# Side-chain swaps in a nanobody against a DUF4019 protein

The target was a DUF4019 domain-containing protein from Gammaproteobacteria, possibly a single domain of a larger chain. Its binding site spanned helices, neighbouring strands and loops, mixing hydrophobic side chains with lysines.

Target sequence: MKKLILILSLCISSVAWANPMSGSSAAQEWLNIIDAGQYGESWQKAGSFFKSQLSQNKWESILKGIRIPLGKVTSRAELSAKKYSTLPGVPDGKYLVIQFKTEFQNKKSSTETLTLSKNSGQWLPVGYFIN

Starting nanobody (122 residues): QVQLVESGGGVVQAGGSLRLSCAASGSTFIRNIMAWYRQAPGNVRRLVAAISSSGDITNYEDSVRGRFTISRDNAENTVSLQMNSLKPEDTAIYYCNVVVLGGGGIFVGDSWGQGTQVTVSS

This is the structural model for those sequences.
């Protein structure tokens, strides 16, 4: 009788590590912080390149200028998630560009673009804009 | 590196109007957020108005809403601030600011103009 079943059981029990958060999950979590008006916290949770380019106070001013006039999010759906190793005007790296179809109280048809970088070993926001 | 040159400041009586202009030049002007800030004597620099890259999202501080209008001309790489019904408390140095976005909307820095003085006499 071959002992193949015992080997399979041991392989299943040997992995106890939590998987890193996916890029889409990291994106949604960060957008939830912004949706709640916690603009300072969104800066704190952003990637190192983002923080090197913008101060926290500057980021809060940008978000107040853009998000307040739009009002609350009424719907958001992911349209695409695309990986890149190069993007124009920035260092080469591991990027995920996610686009959302988003409705706001005061703008019913918008596209949010959120870019994350994995340079630190986890997906962290490095770019955000709304059309 | 984007360079910004403000113009249109000056001295005006209360109730008057001024139009500030800011011309951007330099490397890329593909996607950016432009804004006007002001700094009154003894105060910190504060946001006055901001405009999105497409021009369709604008915001104003409460004290200027309805009196000031921010606009941009992407063909001429300019942002303007039309200031109507000016009050003595609008007296400040006005600064143009640009936040430059790279691919994917990645923030690659910001630039400031040298400032233009606006003085509103009572």
């Amino acid at each position: 009788m071959k002992k193949l079943i015992l080997i399979l059981s041991l392989c299943i029990s040997s992995v106890a590590w939590a998987n890193p958060m996916s890029g889409s999950s990291a994106a949604q979590e960060w957008l939830n912080i912004i949706d709640a008006g916690q603009y300072g916290e969104s800066w704190q949770k952003a990637g190192s390149f983002f923080k090197s380019q913008l101060s926290q106070n500057k980021w809060e001013s940008i978000l107040k200028g853009i998000r307040i006039p739009l009002g609350k999010v009424t719907s958001r759906a992911e349209l695409s998630a695309k990986k890149y190793s190069t993007l124009p005007g920035v260092p080469d790296g591991k990027y995920l560009v996610i686009q959302f179809k988003t409705e706001f109280q005061n703008k019913k048809s918008s596209t949010e673009t959120l870019t994350l970088s994995k340079n630190s070993g986890q997906w962290l926001p490095v770019g955000y804009f709304i059309n | 590196q984007v360079q910004l040159v403000e113009s249109g400041g000056g001295v005006v009586q209360a109730g008057g109007s001024l139009r500030l202009s800011c011309a951007a030049s330099g490397s890329t002007f593909i996607r950016n957020i432009m804004a006007w800030y002001r700094q009154a004597p003894g105060n910190v620099r504060r946001l006055v108005a901001a405009i999105s890259s497409s021009g369709d999202i604008t915001n104003y501080e409460d004290s200027v809403r309805g009196r000031f209008t921010i606009s941009r001309d992407n063909a001429e790489n300019t942002v303007s601030l039309q200031m109507n019904s000016l009050k003595p408390e609008d007296t400040a140095i006005y600064y143009c600011n640009v936040v430059v976005l790279g691919g994917g909307g990645i923030f690659v820095g910001d630039s400031w103009g040298q400032g233009t003085q606006v003085t509103v006499s009572s």

Every structure and binding effect here came from computer prediction, not a laboratory test. Numbering runs sequentially along each chain, without an antibody scheme. Each candidate was built on and compared with the incumbent, the best design so far. Swaps always refer to the binder.

## G104I

The predicted binding call for G104I was a large loss. In CDR3, the backbone of G104 had hydrogen-bonded to target T115. With isoleucine, the binder could not be placed reliably, so the cause remained uncertain, though crowding was plausible.

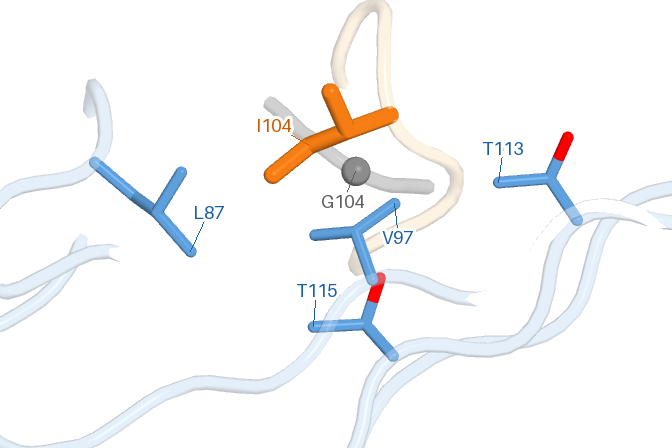
G104I near target L87, V97, T113 and T115, with the old side chain gray, the new one orange and target residues blue. Only one of the repeated predictions is pictured each time, with dashes for its possible hydrogen bonds; the description keeps to bonds found in a majority of the models.

## G104N+G105R

The binder bearing G104N+G105R was predicted to fall far short of the incumbent. Beside G104 and its bond to target T115, G105 had made a backbone-to-backbone hydrogen bond with target Y128. The variant had no trustworthy pose, and neither swap could be blamed alone.

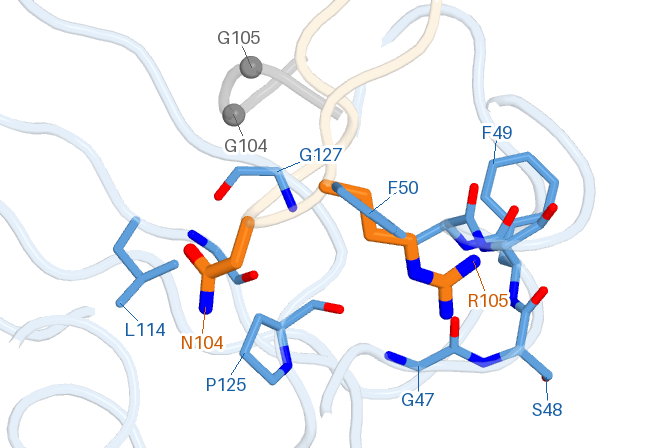
G104N+G105R laid onto the earlier pose, near target F49, F50, T115 and G127.

## I57F+D110P

I57F+D110P was expected to weaken the complex. In CDR2, I57 had rested against target I66, P69 and L70, while D110 in CDR3 formed a salt bridge with target K58. The binder now docked differently, with F57 against target G89, V90 and P91, and the uncharged P110 making no lasting contact. Either swap could have prompted the move.

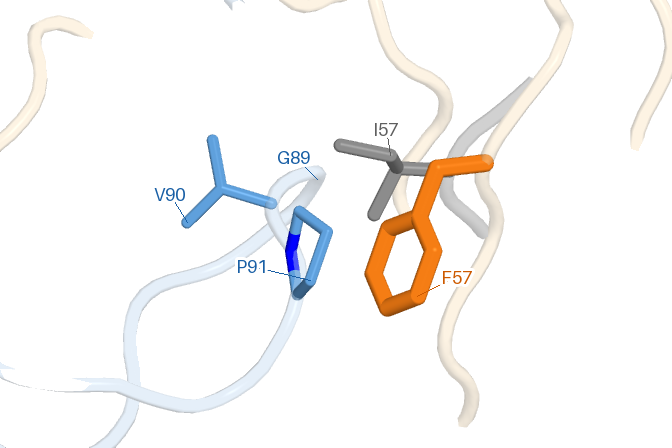
I57F by target G89, V90 and P91, with the old binder laid onto the new pose.

## G102S

The G102S variant performed worse than the incumbent in the prediction. G102 in CDR3 had only grazed target P88 and V90, whereas serine sat against target G89. The contacts did not explain the loss, and the starting design stayed in place.

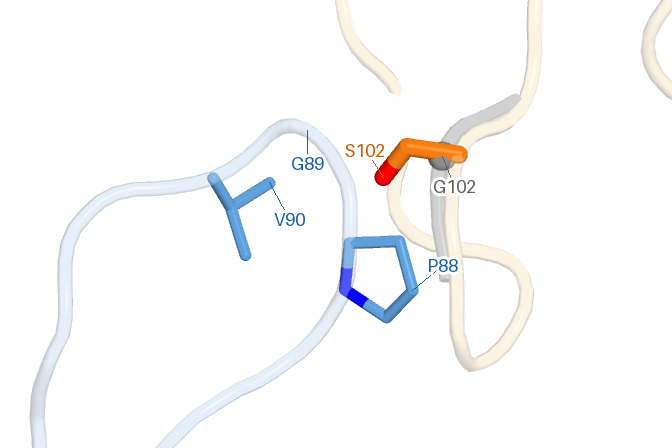
G102S beside target P88, G89 and V90.

## L101F+I106M

With L101F+I106M, the binder was predicted to grip better. In CDR3, L101 had touched target F129, and the larger phenylalanine also reached target I62. Flexible M106 kept the isoleucine's contacts with target F49, V90, T115 and V126, though not Y95. Elsewhere, binder I57 left target I66, and binder G103 lost its backbone bond to target P88.

Broader hydrophobic packing at 101 may have helped, but the credit belonged to the pair. This candidate became the incumbent.

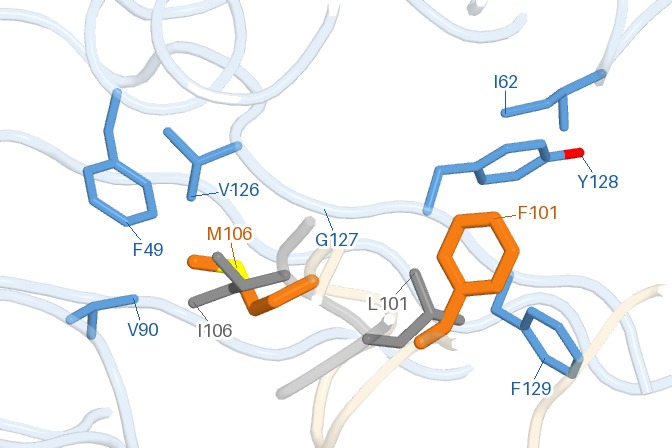
L101F+I106M among target F49, I62, V90, V126 and F129.

## G105S+D110E

Predicted affinity dropped sharply for G105S+D110E. S105 kept the backbone bond to target Y128 and added packing against target T113, Y128 and F129. E110, like the aspartate, lay against target K58 and formed a salt bridge. The contacts offered no clear cause, although a side chain at 105 might have strained the loop.

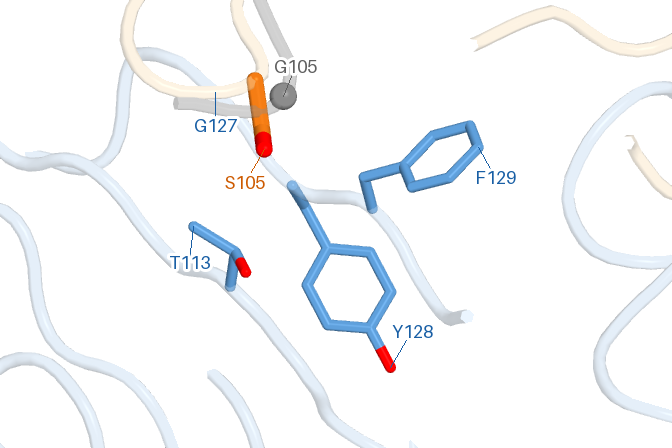
G105S against target T113, G127, Y128 and F129.

## M106W

The computed binding call for M106W was essentially no change. Methionine had nestled among target F49, V90, T115 and V126. The bulkier tryptophan lay against target L87, P88 and V90 instead, hydrogen-bonding to the P88 backbone, while framework Y37 gained a hydrogen bond to target K58. The trade apparently evened out, and M106 stayed.

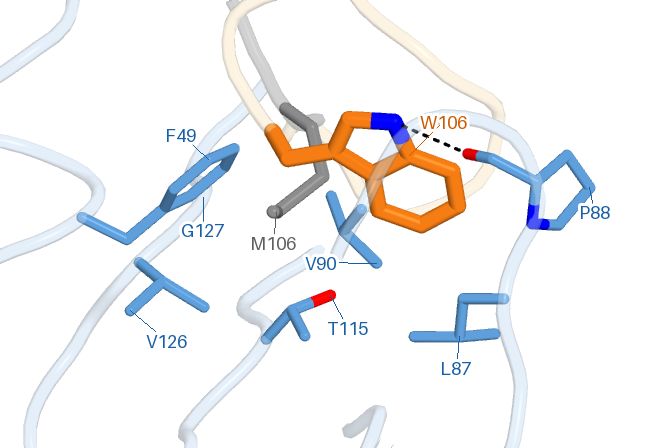
M106W near target F49, L87, P88, V90 and V126.

## I33V+F101I

The binder bearing I33V+F101I badly underperformed the incumbent in the model. I33 in CDR1 had contacted target I66, and F101 had spanned target I62 and F129. Both swaps shrank hydrophobic side chains, possibly loosening the fit, but no dependable pose emerged to check this.

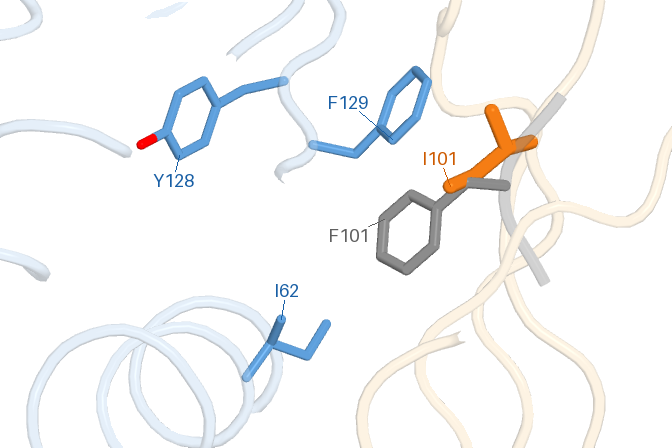
F101I near target I62, Y128 and F129.

## G104V+M106I

G104V+M106I was expected to leave the complex about as strong as before. V104 retained the backbone bond to target T115 and added contacts with target L87 and V97. I106 touched only V90 of the methionine's former partners, so gains and losses may have cancelled.

Position 104 could therefore hold a side chain, at least a valine in this setting. The incumbent was kept.

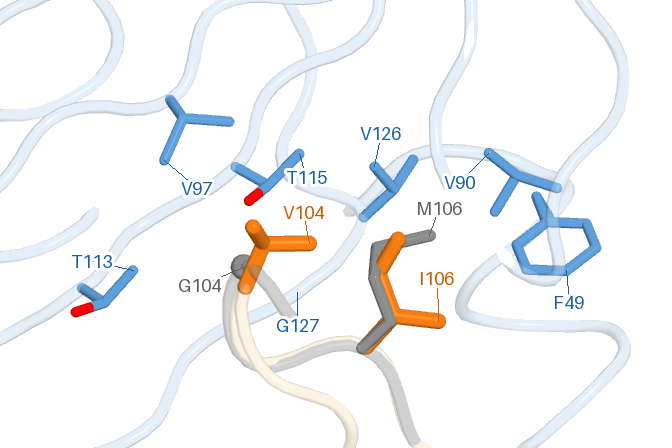
G104V+M106I among target F49, V90, V97, T115 and V126.

## N59H

Against the target, the N59H variant was predicted to do better than the incumbent. In CDR2, N59 had hydrogen-bonded to the backbone of target K64 and touched target G65 and P69. Histidine gave up that bond but lay against K64, G65, I68 and P69, and binder Y37 picked up its bond to target K58.

A flat ring probably covered this helical surface better than a small amide. N59H was carried forward.

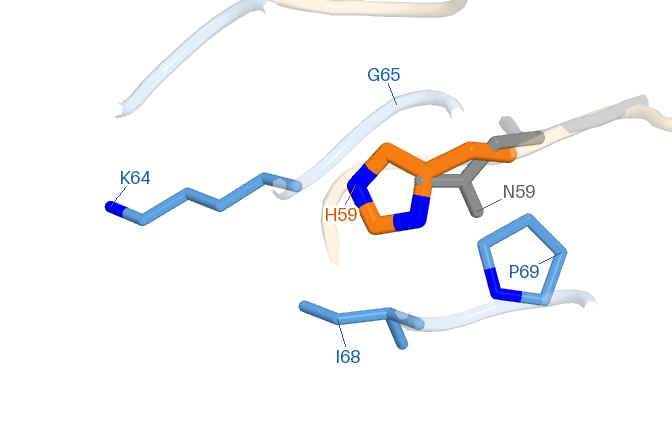
N59H against target K64, G65, I68 and P69.

## N32Q+G104P

With N32Q+G104P, the modelled grip was far worse. N32 in CDR1 had merely brushed target F129, while G104 supplied the backbone bond to target T115. Proline restricts the backbone and lacks an amide hydrogen, making it a plausible culprit. However, the swaps came together and the pose was unresolved.

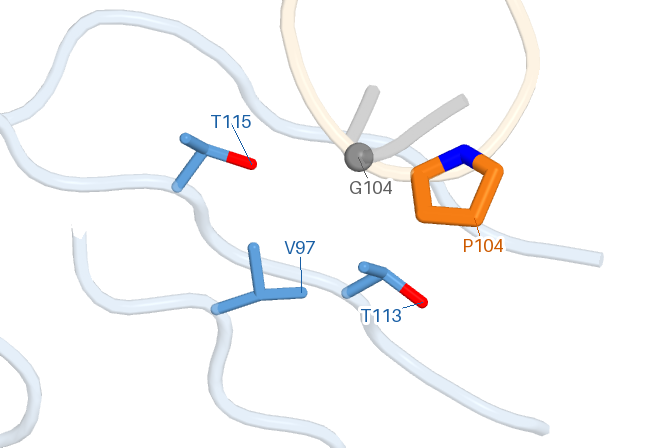
G104P near target V97, T113 and T115.

## V99I

Variant V99I came with a predicted affinity loss. V99 in CDR3 had touched target I62, and isoleucine also reached target K58, while binder L47 met target S61. But binder F101 lost its contact with I62, and binder D110 stopped packing against K58. The extra carbon seemed to displace useful neighbours.

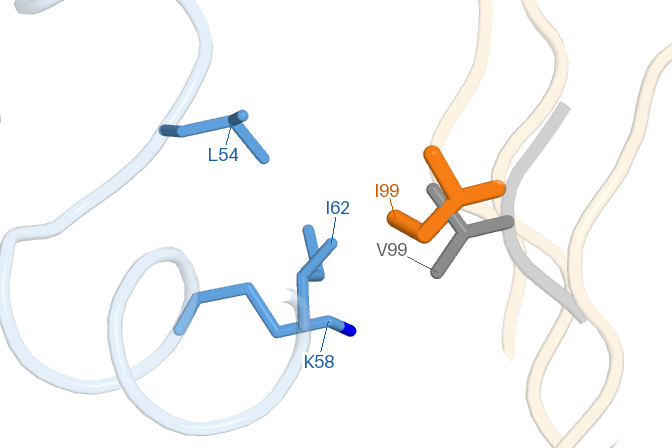
V99I beside target L54, K58 and I62.

## G103F

The predicted binding call for G103F was a gain. This CDR3 glycine had no persistent target contact in the incumbent, whereas phenylalanine settled against target Y84 and L87. The ring likely buried hydrophobic surface that had gone unused. G103F joined the incumbent.

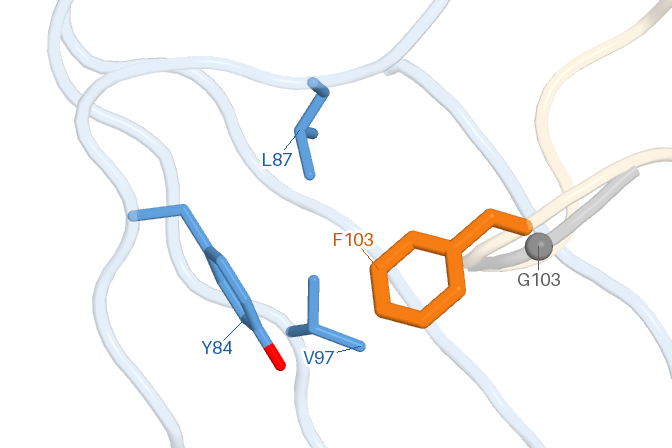
G103F near target Y84, L87 and V97.

## N32S+F101T

The binder bearing N32S+F101T was computed to trail the incumbent by a wide margin. S32 lost the asparagine's faint contact with target F129, and T101 kept F129 but no longer reached target I62. Binder F103 gained target P88, while binder F107 exchanged target Q53 for F50 and W59.

Replacing the ring at 101 with a small polar group was the likelier cause, though it was not tested alone.

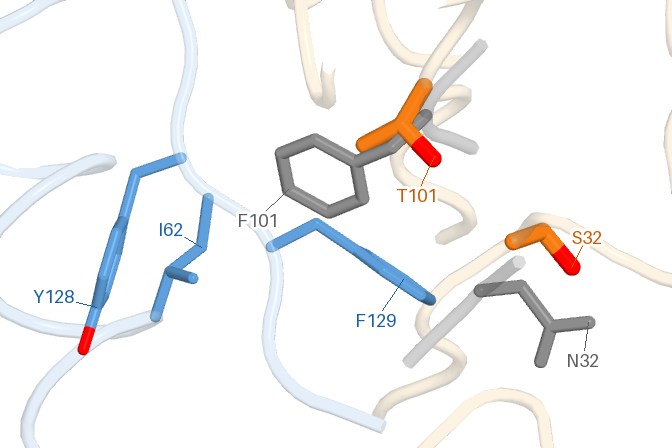
N32S+F101T, with target I62, Y128 and F129 drawn.

## G105M

G105M was expected to weaken the complex greatly. Glycine had bonded backbone to backbone with target Y128, and methionine left no credible pose. This isolated swap matched the losses of the pairs containing arginine or serine here, suggesting that the close approach to the target strand needed glycine's small size or flexibility.

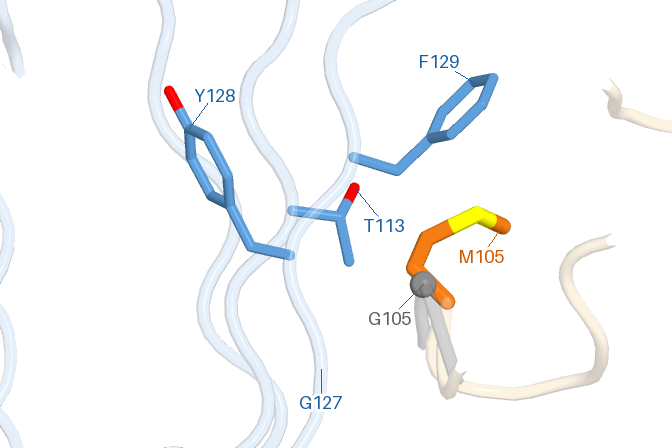
G105M near target T113, G127, Y128 and F129.

## F107L

The F107L variant performed on par with the incumbent in the prediction. Like the CDR3 phenylalanine, leucine lay against target Q53 and L54, and it added a backbone hydrogen bond to Q53. Meanwhile, binder Y37 lost its bond to target K58, and binder D110 its packing there. A ring appeared unnecessary at 107, but F107 stayed.

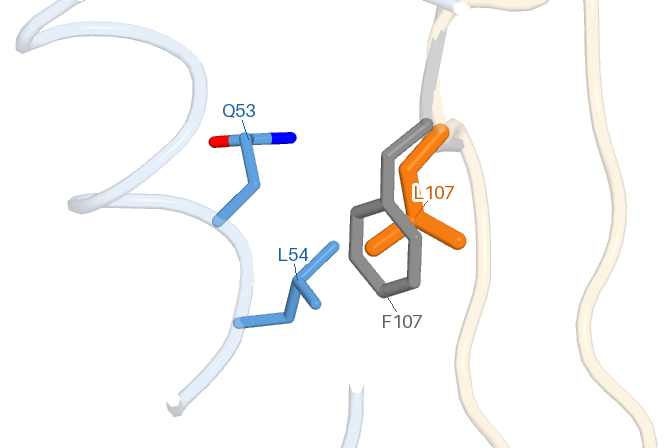
F107L beside target Q53 and L54.

## What this target wanted

The best design carried N59H+L101F+G103F+I106M. It was predicted to bind far better than the starting nanobody, with a confidently modelled interface.

Final sequence: QVQLVESGGGVVQAGGSLRLSCAASGSTFIRNIMAWYRQAPGNVRRLVAAISSSGDITHYEDSVRGRFTISRDNAENTVSLQMNSLKPEDTAIYYCNVVVFGFGGMFVGDSWGQGTQVTVSS

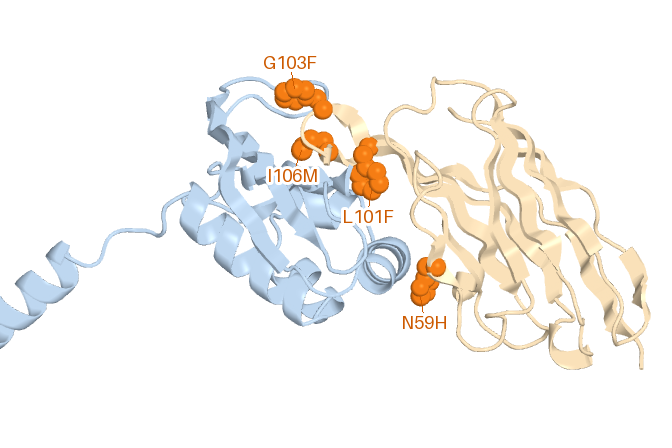
The final complex, with the target pale blue, the binder pale orange and the changed side chains as orange spheres.

The predictions favored a CDR3 that combined backbone hydrogen bonds with hydrophobic packing. Binder G104 and G105 bonded to target T115 and Y128. Around them, F101 bridged target I62 and F129, F103 covered target Y84 and L87, and M106 sat among target F49, V90, T115 and V126. Tryptophan at 106 or leucine at 107 did about as well as the residue it replaced.

Along the helices, the favored design placed binder H59 across target K64, G65, I68 and P69, I57 against P69 and L70, and the compact V99 against I62. Polar partners met the target's lysines: binder Y37, N97 and D110 at K58, and D56 at K107.

The predictions argued against replacing G105, putting serine at 102, or enlarging V99 to isoleucine. Position 104 was risky, with only valine tolerated, alongside M106I. Pairs that shrank F101 or altered D110 also lost ground, though those swaps were never isolated.